The target was Immunity protein 10: MSYRFVARAVGVEIDPDGYFIEAGVAEGPDGSGFVLLFMCDGAEPDEQDVSLGLDTHCVVTADQGTAYGCVREAVLTDDVLRVSLDPSSLDALRLEDAEIEAVLEAPAEDIARFREVLARVLAYGREDARPVRVAI

The starting binder was a nanobody: QVQLQESGGGLVQAGGSLRLSCAASGTTSSFNFYGWYRQAPGKERELVAGIISWGATNYADSVKSRFTISRDNAKNTVYLQMNSLKPEDTAVYYCAAANLLKPYLLYWGQGTQVTVSS

The predicted pose of the binder on its target:
Amino acid sequence: MSYRFVARAVGVEIDPDGYFIEAGVAEGPDGSGFVLLFMCDGAEPDEQDVSLGLDTHCVVTADQGTAYGCVREAVLTDDVLRVSLDPSSLDALRLEDAEIEAVLEAPAEDIARFREVLARVLAYGREDARPVRVAI
Amino acid sequence: QVQLQESGGGLVQAGGSLRLSCAASGTTSSFNFYGWYRQAPGKERELVAGIISWGATNYADSVKSRFTISRDNAKNTVYLQMNSLKPEDTAVYYCAAANLLKPYLLYWGQGTQVTVSS
Repeated sequence: MSYRFVARAVGVEIDPDGYFIEAGVAEGPDGSGFVLLFMCDGAEPDEQDVSLGLDTHCVVTADQGTAYGCVREAVLTDDVLRVSLDPSSLDALRLEDAEIEAVLEAPAEDIARFREVLARVLAYGREDARPVRVAI
Repeated sequence: QVQLQESGGGLVQAGGSLRLSCAASGTTSSFNFYGWYRQAPGKERELVAGIISWGATNYADSVKSRFTISRDNAKNTVYLQMNSLKPEDTAVYYCAAANLLKPYLLYWGQGTQVTVSS
């Protein structure tokens, strides 16, 4: 079963001091409603990150649900973002569905930047925690 | 090196309003989450409201529509506007800050007392 919504907010943030990089989609134009926020560290993982298994991308949801290394597939075609999440992460994400489809209704330049930054986030960290498929 | 300083607590009549402030200082640029928690006597500390980077907010059911969290990035300050206060809102309110990529690092303020009289 999948969950499908229209994302009227599409955006990115790159912390200038390198603490985090994020790309997000939200149902409401003000960032309200259903949210998927994809994040990674701006710096290479350090020894503590590796020892704790935090050398991965991260997903955050509207209810502050948070999971690490949980994206299995991400496909962005025809302005529809399709994300497959690790089902074992659903409780931590506060989600009911592992398959999410976001129809992006945002300016083309915002979608283009989102595509570019999301690709960077999903390539972050240890190889075995990266998605098995990225076509964005 | 991180310090969180709450202010704005006090005694207020039921139905009244208070605005809590949390000023963050030190190496604050890593924070992408701020939250307000509260702890009533004999109860566990609970999340009241949270705000993440990009502006998404989350609220406990017991305070939805009455409380609003907001952030002023220029002042490194997070606010909790509390309206329609009830006696059950009486608690010590704590500001918290974190970088969600490093969940083992959660920083706390000293707390500010809010007392709502009937």

All structures and binding outcomes here were computed rather than measured.

Judged against the starting design, the S29K+P103A mutant's predicted hold on the target was neither firmer nor looser (numbering is sequential along each chain). In the binder's CDR1 loop, K29 replaced serine's hydrogen bond to target D17 with a salt bridge and rested against target Y19. In CDR3, A103 kept proline's contacts with target L54 and Y68. The cost of stripping water from the charges may have offset the salt bridge. The starting design remained the template, the best design so far and the basis for the next mutant.

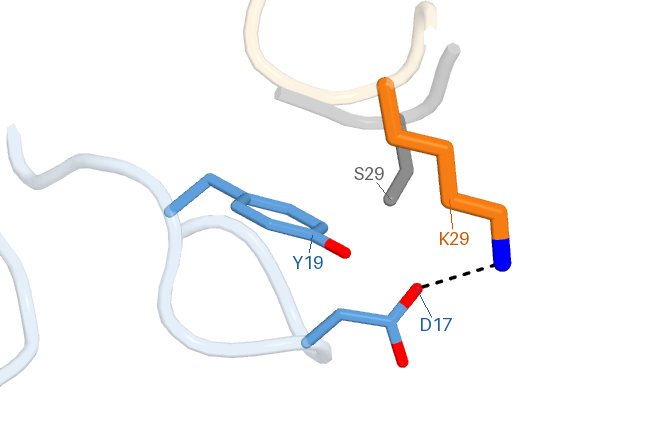
S29K beside target D17 and Y19, with the old side chain gray, the new one orange and target residues blue. Dashes in these pictures mark polar contacts in a single prediction; the discussion ignores those that don't recur across predictions.

Mutant F31W+F33W was predicted to preserve affinity. In CDR1, F31 had only grazed target F20, and W31 found no lasting partner. W33 hydrogen-bonded to target Q64, where phenylalanine had simply packed. Tryptophan offers a donor that phenylalanine lacks, but the pair brought no net gain and was not kept.

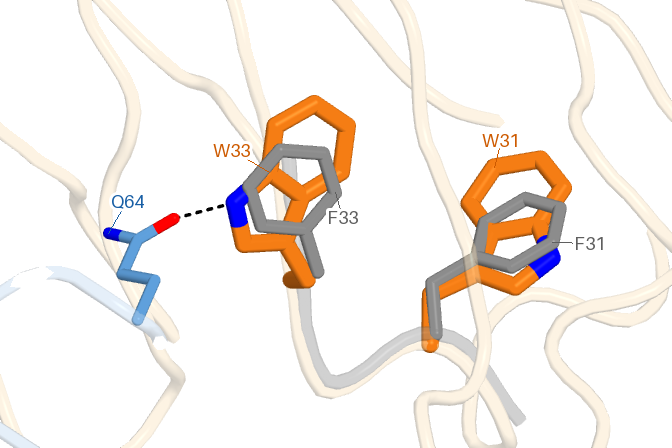
F33W and F31W with target Q64.

As far as modelled binding went, I52S+T57I was neutral. Shrinking CDR2 residue 52 removed its packing against target Q64, while I57 formed a backbone-to-backbone hydrogen bond with target G31. Binder Y37 also gained a hydrogen bond to target Q64. Gains and losses may have balanced, and the template stood.

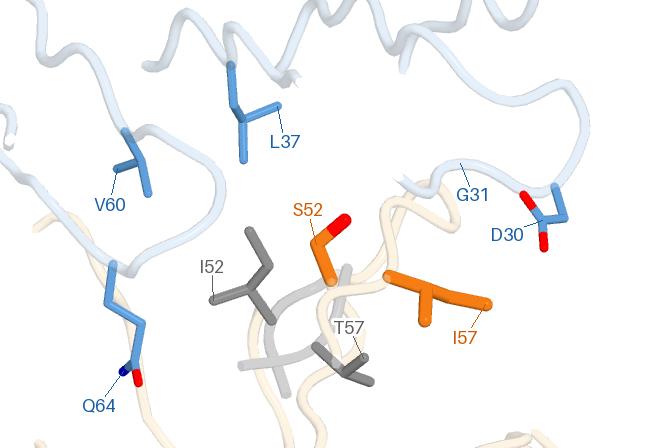
T57I and I52S near target D30, G31, L37, V60 and Q64.

In our computational screen, S30R+N58S was predicted to leave binding unchanged. Binder R30 lay against target Y19 as serine had, with no salt bridge for its new charge. In CDR2, N58 had touched target D63 and Q64 and bonded to the D63 backbone; the shorter S58 hydrogen-bonded to Q64 instead. Neither mutation was adopted.

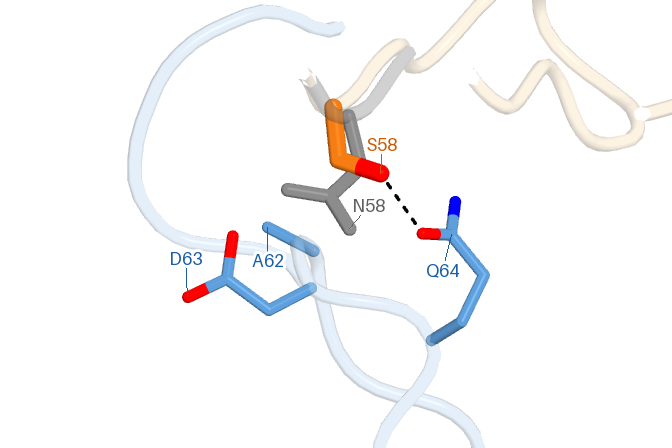
N58S beside target A62, D63 and Q64.

The complex bearing K102N+Y104N was predicted to be far looser than the template's. In CDR3, K102 had formed salt bridges with target D41 and D49, and Y104 had lain against target Q48, L52 and L54. The mutant could not be placed reliably, so its contacts were unknown. Asparagine supplies neither a charge nor a broad ring, and either loss could have mattered.

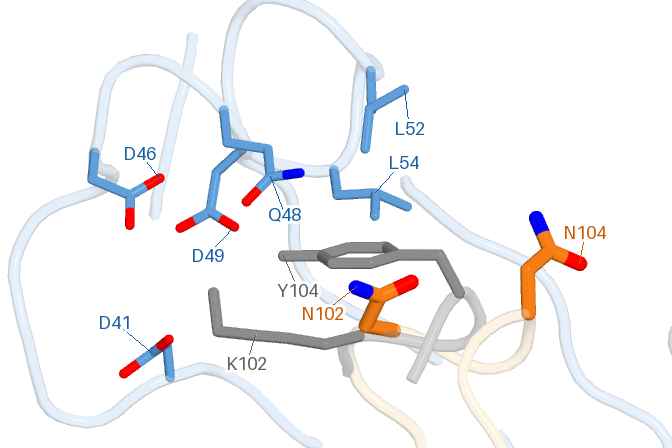
Y104N and K102N, laid onto the template's pose, near target D41, Q48, D49, L52 and L54.

Compared with the template, S30G+F31W+P103I had a looser predicted hold. Binder G30 only brushed target Y19, where serine had packed, and W31 stayed marginal. I103 lost proline's contacts with target L54 and Y68, and the binder shifted on the target. Adding glycine and removing proline may have made the loops more flexible, although alanine had been tolerated at 103, so proline itself did not seem essential.

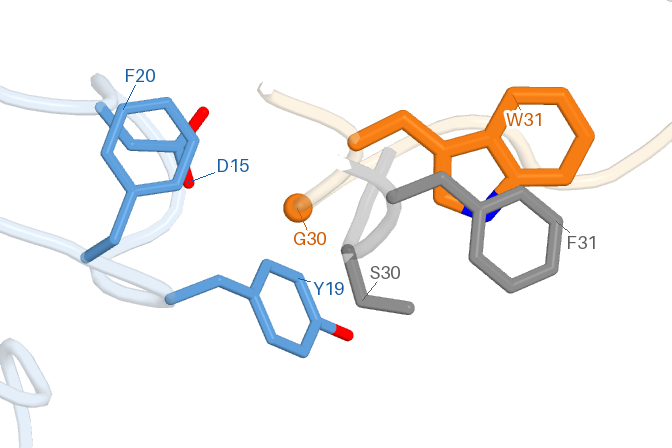
S30G and F31W near target D15, Y19 and F20.

The calculations classed S29Y+S30A as affinity-preserving. Binder Y29 gave up the hydrogen bond to target D17 and leaned on target Y19, while A30 touched both Y19 and F20. Extra packing on this aromatic target loop plausibly offset the lost bond. The template stayed the same.

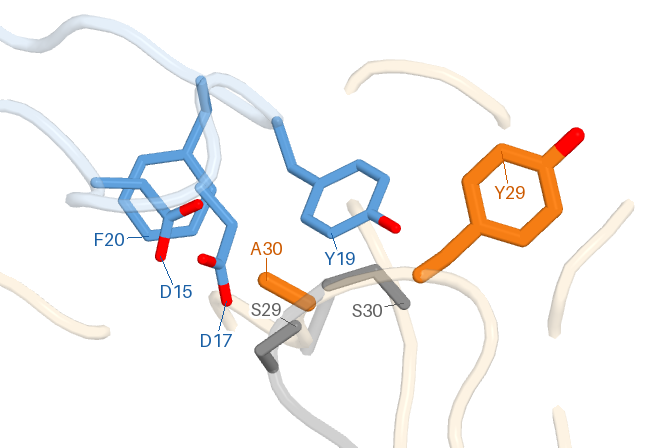
S30A and S29Y near target D15, D17, Y19 and F20.

For predicted binding, I52M+N99L was severely detrimental. Binder I52 had rested on target Q64, while N99 in CDR3 had only skimmed target Y19. No dependable pose emerged, and those modest former contacts did not explain so large a loss.

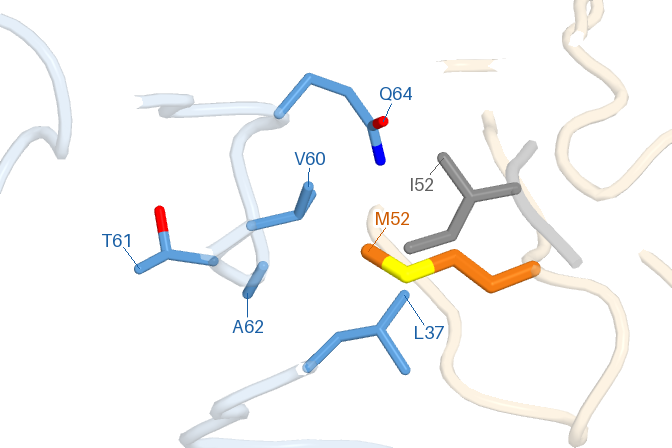
I52M among target L37, V60, T61, A62 and Q64.

The screen predicted no change in binding for N58S+L101I, which was not retained. Binder S58 again hydrogen-bonded to target Q64. In CDR3, L101 had nestled among target F20, M39, C40, D41 and C58, and isoleucine kept all but C58. This largely hydrophobic site seemed to accept either isomer.

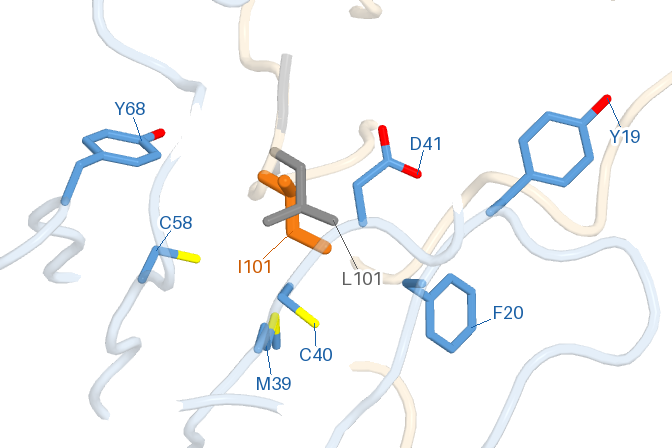
L101I among target F20, M39, C40, D41 and C58.

With T57L+L101I, the complex was expected to be tighter than the template's. Binder T57 had scarcely reached target A62 and Q64, whereas L57 made a backbone-to-backbone hydrogen bond with target D30. I101 sat against target F20, M39, C40 and C58, and its backbone bonded to target Y68, a role binder L100 gave up. Since L101I had been neutral alongside N58S, leucine 57 or the pairing may have been responsible, but neither mutation was tested alone. This mutant became the template.

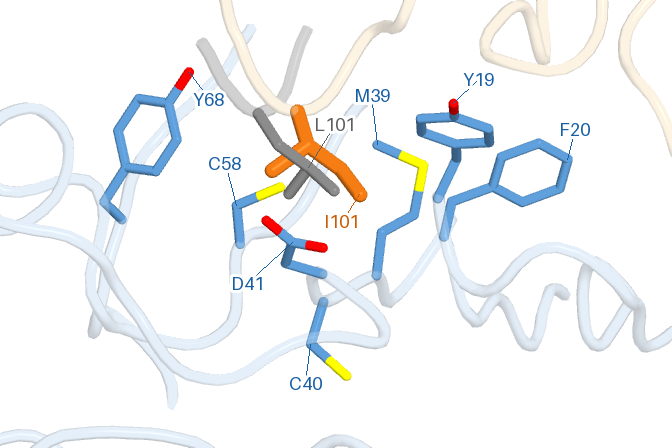
L101I with target F20, M39, C40, C58 and Y68.

Against this new template, the predicted hold of F33I+N99D was far looser. Binder F33 had made only glancing contact with target Q64, but N99 had by now been hydrogen-bonding to the backbone of target Y19. The mutant's placement was uncertain. Aspartate lacks asparagine's amide donor and brings negative charge toward an acidic target, a plausible cause, though losing the ring at 33 could also have contributed.

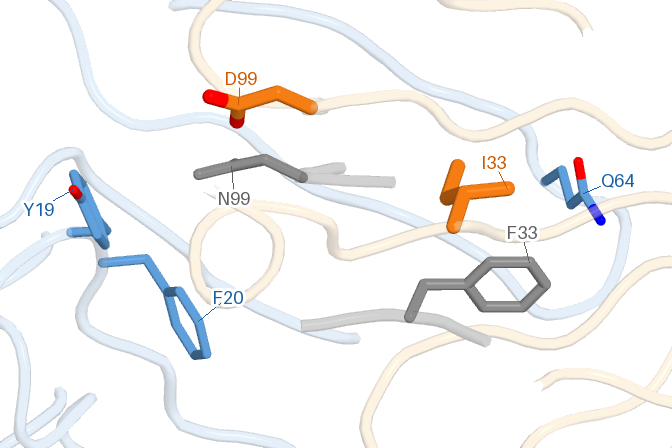
F33I and N99D with target Y19, F20 and Q64.

Mutant T27Y+L100R+K102R was computed to lower affinity. Position 27 in CDR1 went from brushing target Y19 to having no stable contact. Binder L100 had touched target M39; R100 added packing on target V60 and hydrogen bonds to Q64 and T66. R102 kept the salt bridges to target D41 and D49 but lost lysine's contact with L54. Added hydrogen bonds thus guaranteed nothing, perhaps because placing a charge beside hydrophobic residues was costly.

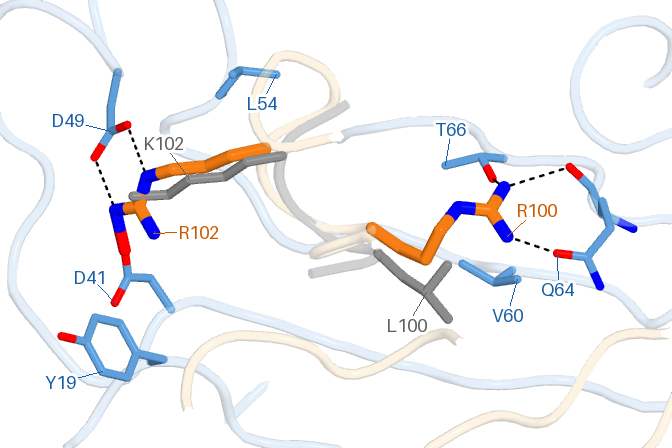
L100R and K102R near target D41, D49, L54, V60, Q64 and T66.

In terms of modelled binding, S30I+S53G+N58S was beneficial. Binder I30 offered a larger nonpolar surface to target Y19. In CDR2, G53 surrendered serine's packing on target E13 and F20 and its hydrogen bond to E22, but the backbone of binder W54 now bonded to E22. S58 kept a bond to the backbone of target A62 and packed there too. Glycine may have let the loop settle differently, though its share could not be separated. All three mutations entered the template.

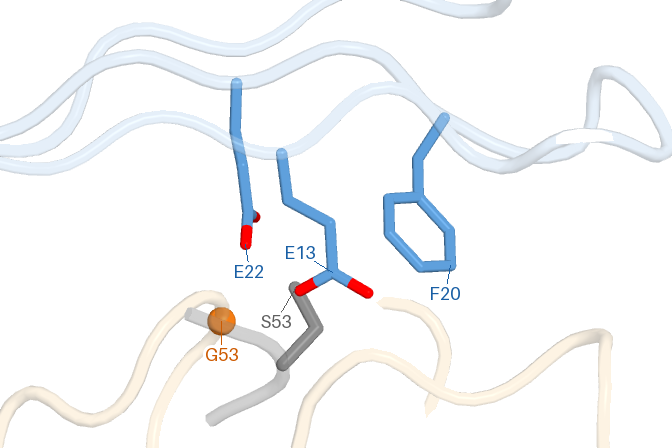
S53G beside target E13, F20 and E22.

In the screen, S58R+L100F was predicted to weaken binding. Binder R58 left target A62 to bond with the backbone of target G33, and nearby binder L57 lost its packing on target D30. F100 kept leucine's contacts with target M39 and V60 and added Q64. The long arginine may have disturbed CDR2, or the ring may have fitted poorly at 100.

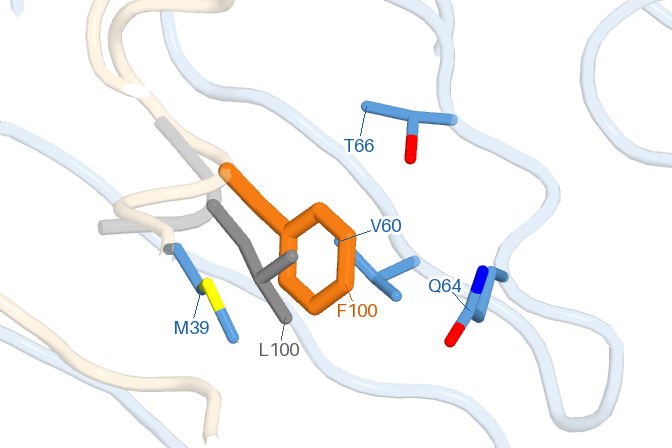
L100F near target M39, V60, Q64 and T66.

The binder bearing I52T+L100Q was predicted to form a tighter complex and became the template. Binder T52 only grazed target L37, where isoleucine had packed, and Q100 touched target M39 and V60 just as leucine had. These contacts alone did not explain the gain. The benefit may have been indirect: binder W54 exchanged its backbone bond to target E22 for a side-chain bond and packing, and binder Y104 gained a hydrogen bond to target Q48.

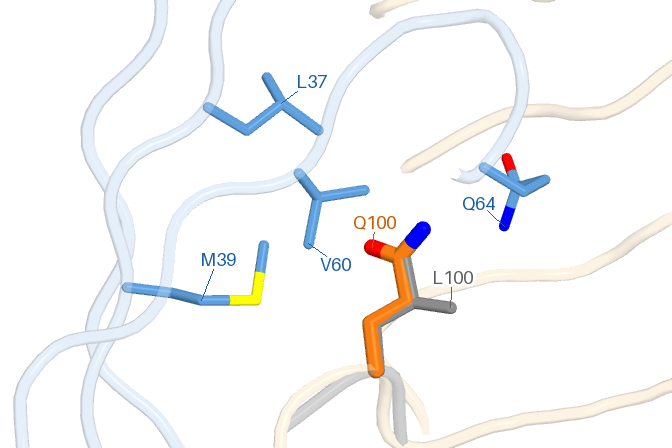
L100Q near target L37, M39, V60 and Q64.

Relative to that template, S29Y+W54F+N99Q had a much looser modelled hold. Binder residue 29 still lay against target Y19. F54 retained much of tryptophan's packing on the target's strands, but lost contact with A9 and bonded to E22 only through its backbone. Q99 touched target F20 instead of bonding to the Y19 backbone. Since S29Y had been tolerated earlier, the smaller ring at 54 and the longer amide at 99 were the likelier causes.

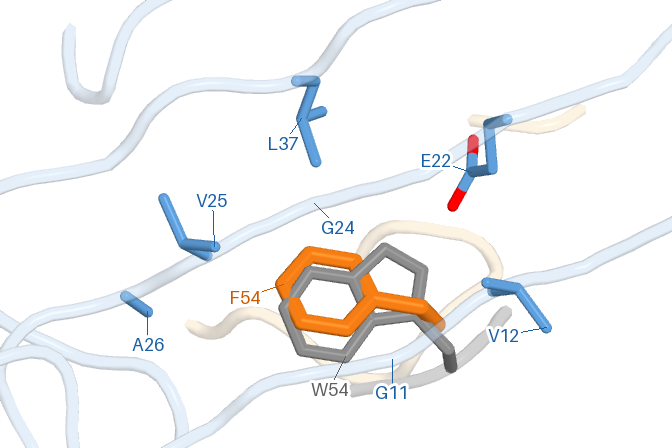
W54F against target G11, E22, G24, V25 and L37.

Mutant A56R+P103V was predicted to lower affinity sharply. In CDR2, A56 had lightly touched target G31, V35 and L37, while binder P103 had rested on target L54. No trustworthy arrangement of the complex was found. Arginine may have been too large and charged for its site, or the branched valine may have reshaped CDR3.

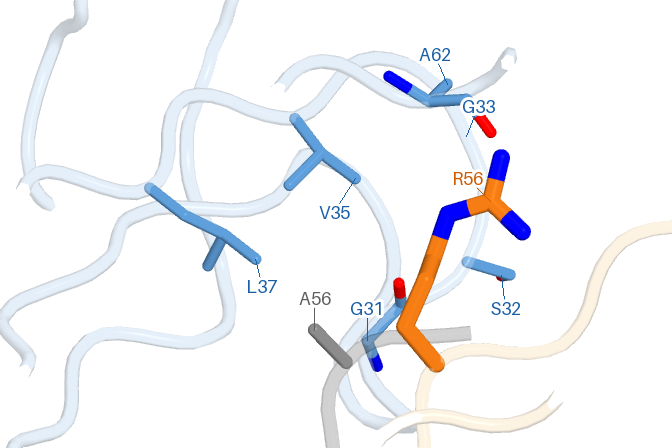
A56R near target G31, S32, G33, V35, L37 and A62.

The best design carried S30I+I52T+S53G+T57L+N58S+L100Q+L101I. Its interface was modelled with confidence, and it was predicted to bind far better than the start.

Its sequence was: QVQLQESGGGLVQAGGSLRLSCAASGTTSIFNFYGWYRQAPGKERELVAGITGWGALSYADSVKSRFTISRDNAKNTVYLQMNSLKPEDTAVYYCAAANQIKPYLLYWGQGTQVTVSS

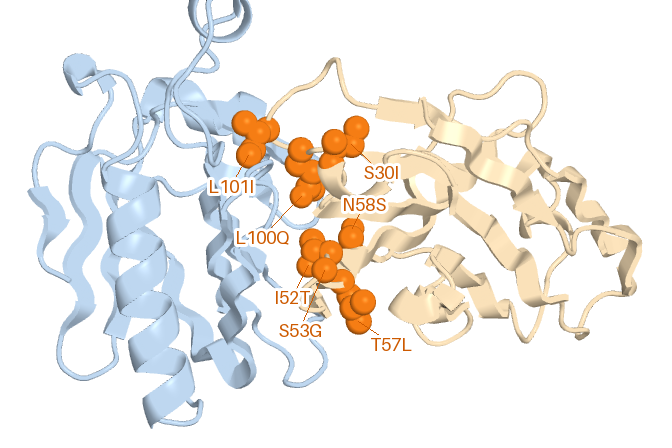
The final complex, with the target pale blue, the binder pale orange and side chains that differ from the start as orange spheres.

The predictions favored a binder anchored through CDR2 and CDR3, although mutations always came in groups, so each positional preference remained an inference. In CDR2, they favored tryptophan at 54, lying over the target's strands at G11, G24 and V25 and bonding to E22. Around it went small residues (T52, G53, A56 and S58), with leucine at 57 against the target's D30–S32 loop.

In CDR3, they favored asparagine at 99 for the backbone of target Y19, uncharged glutamine at 100 against target M39 and V60, and a branched hydrophobic residue at 101 among target F20, M39 and C40. Lysine at 102 paired with target D41 and D49, proline at 103 met target L54, and tyrosine at 104 covered the target's helix at Q48 and L52. CDR1 positions 29 and 30 accepted varied side chains beside target Y19.

The changes to avoid were those found only in mutants predicted to bind more weakly, chiefly replacing binder W54, N99, K102 or Y104, putting valine or isoleucine at 103, and putting phenylalanine at 100. Despite the target's acidity, the predictions also gave no support to arginine at 56, 58 or 100.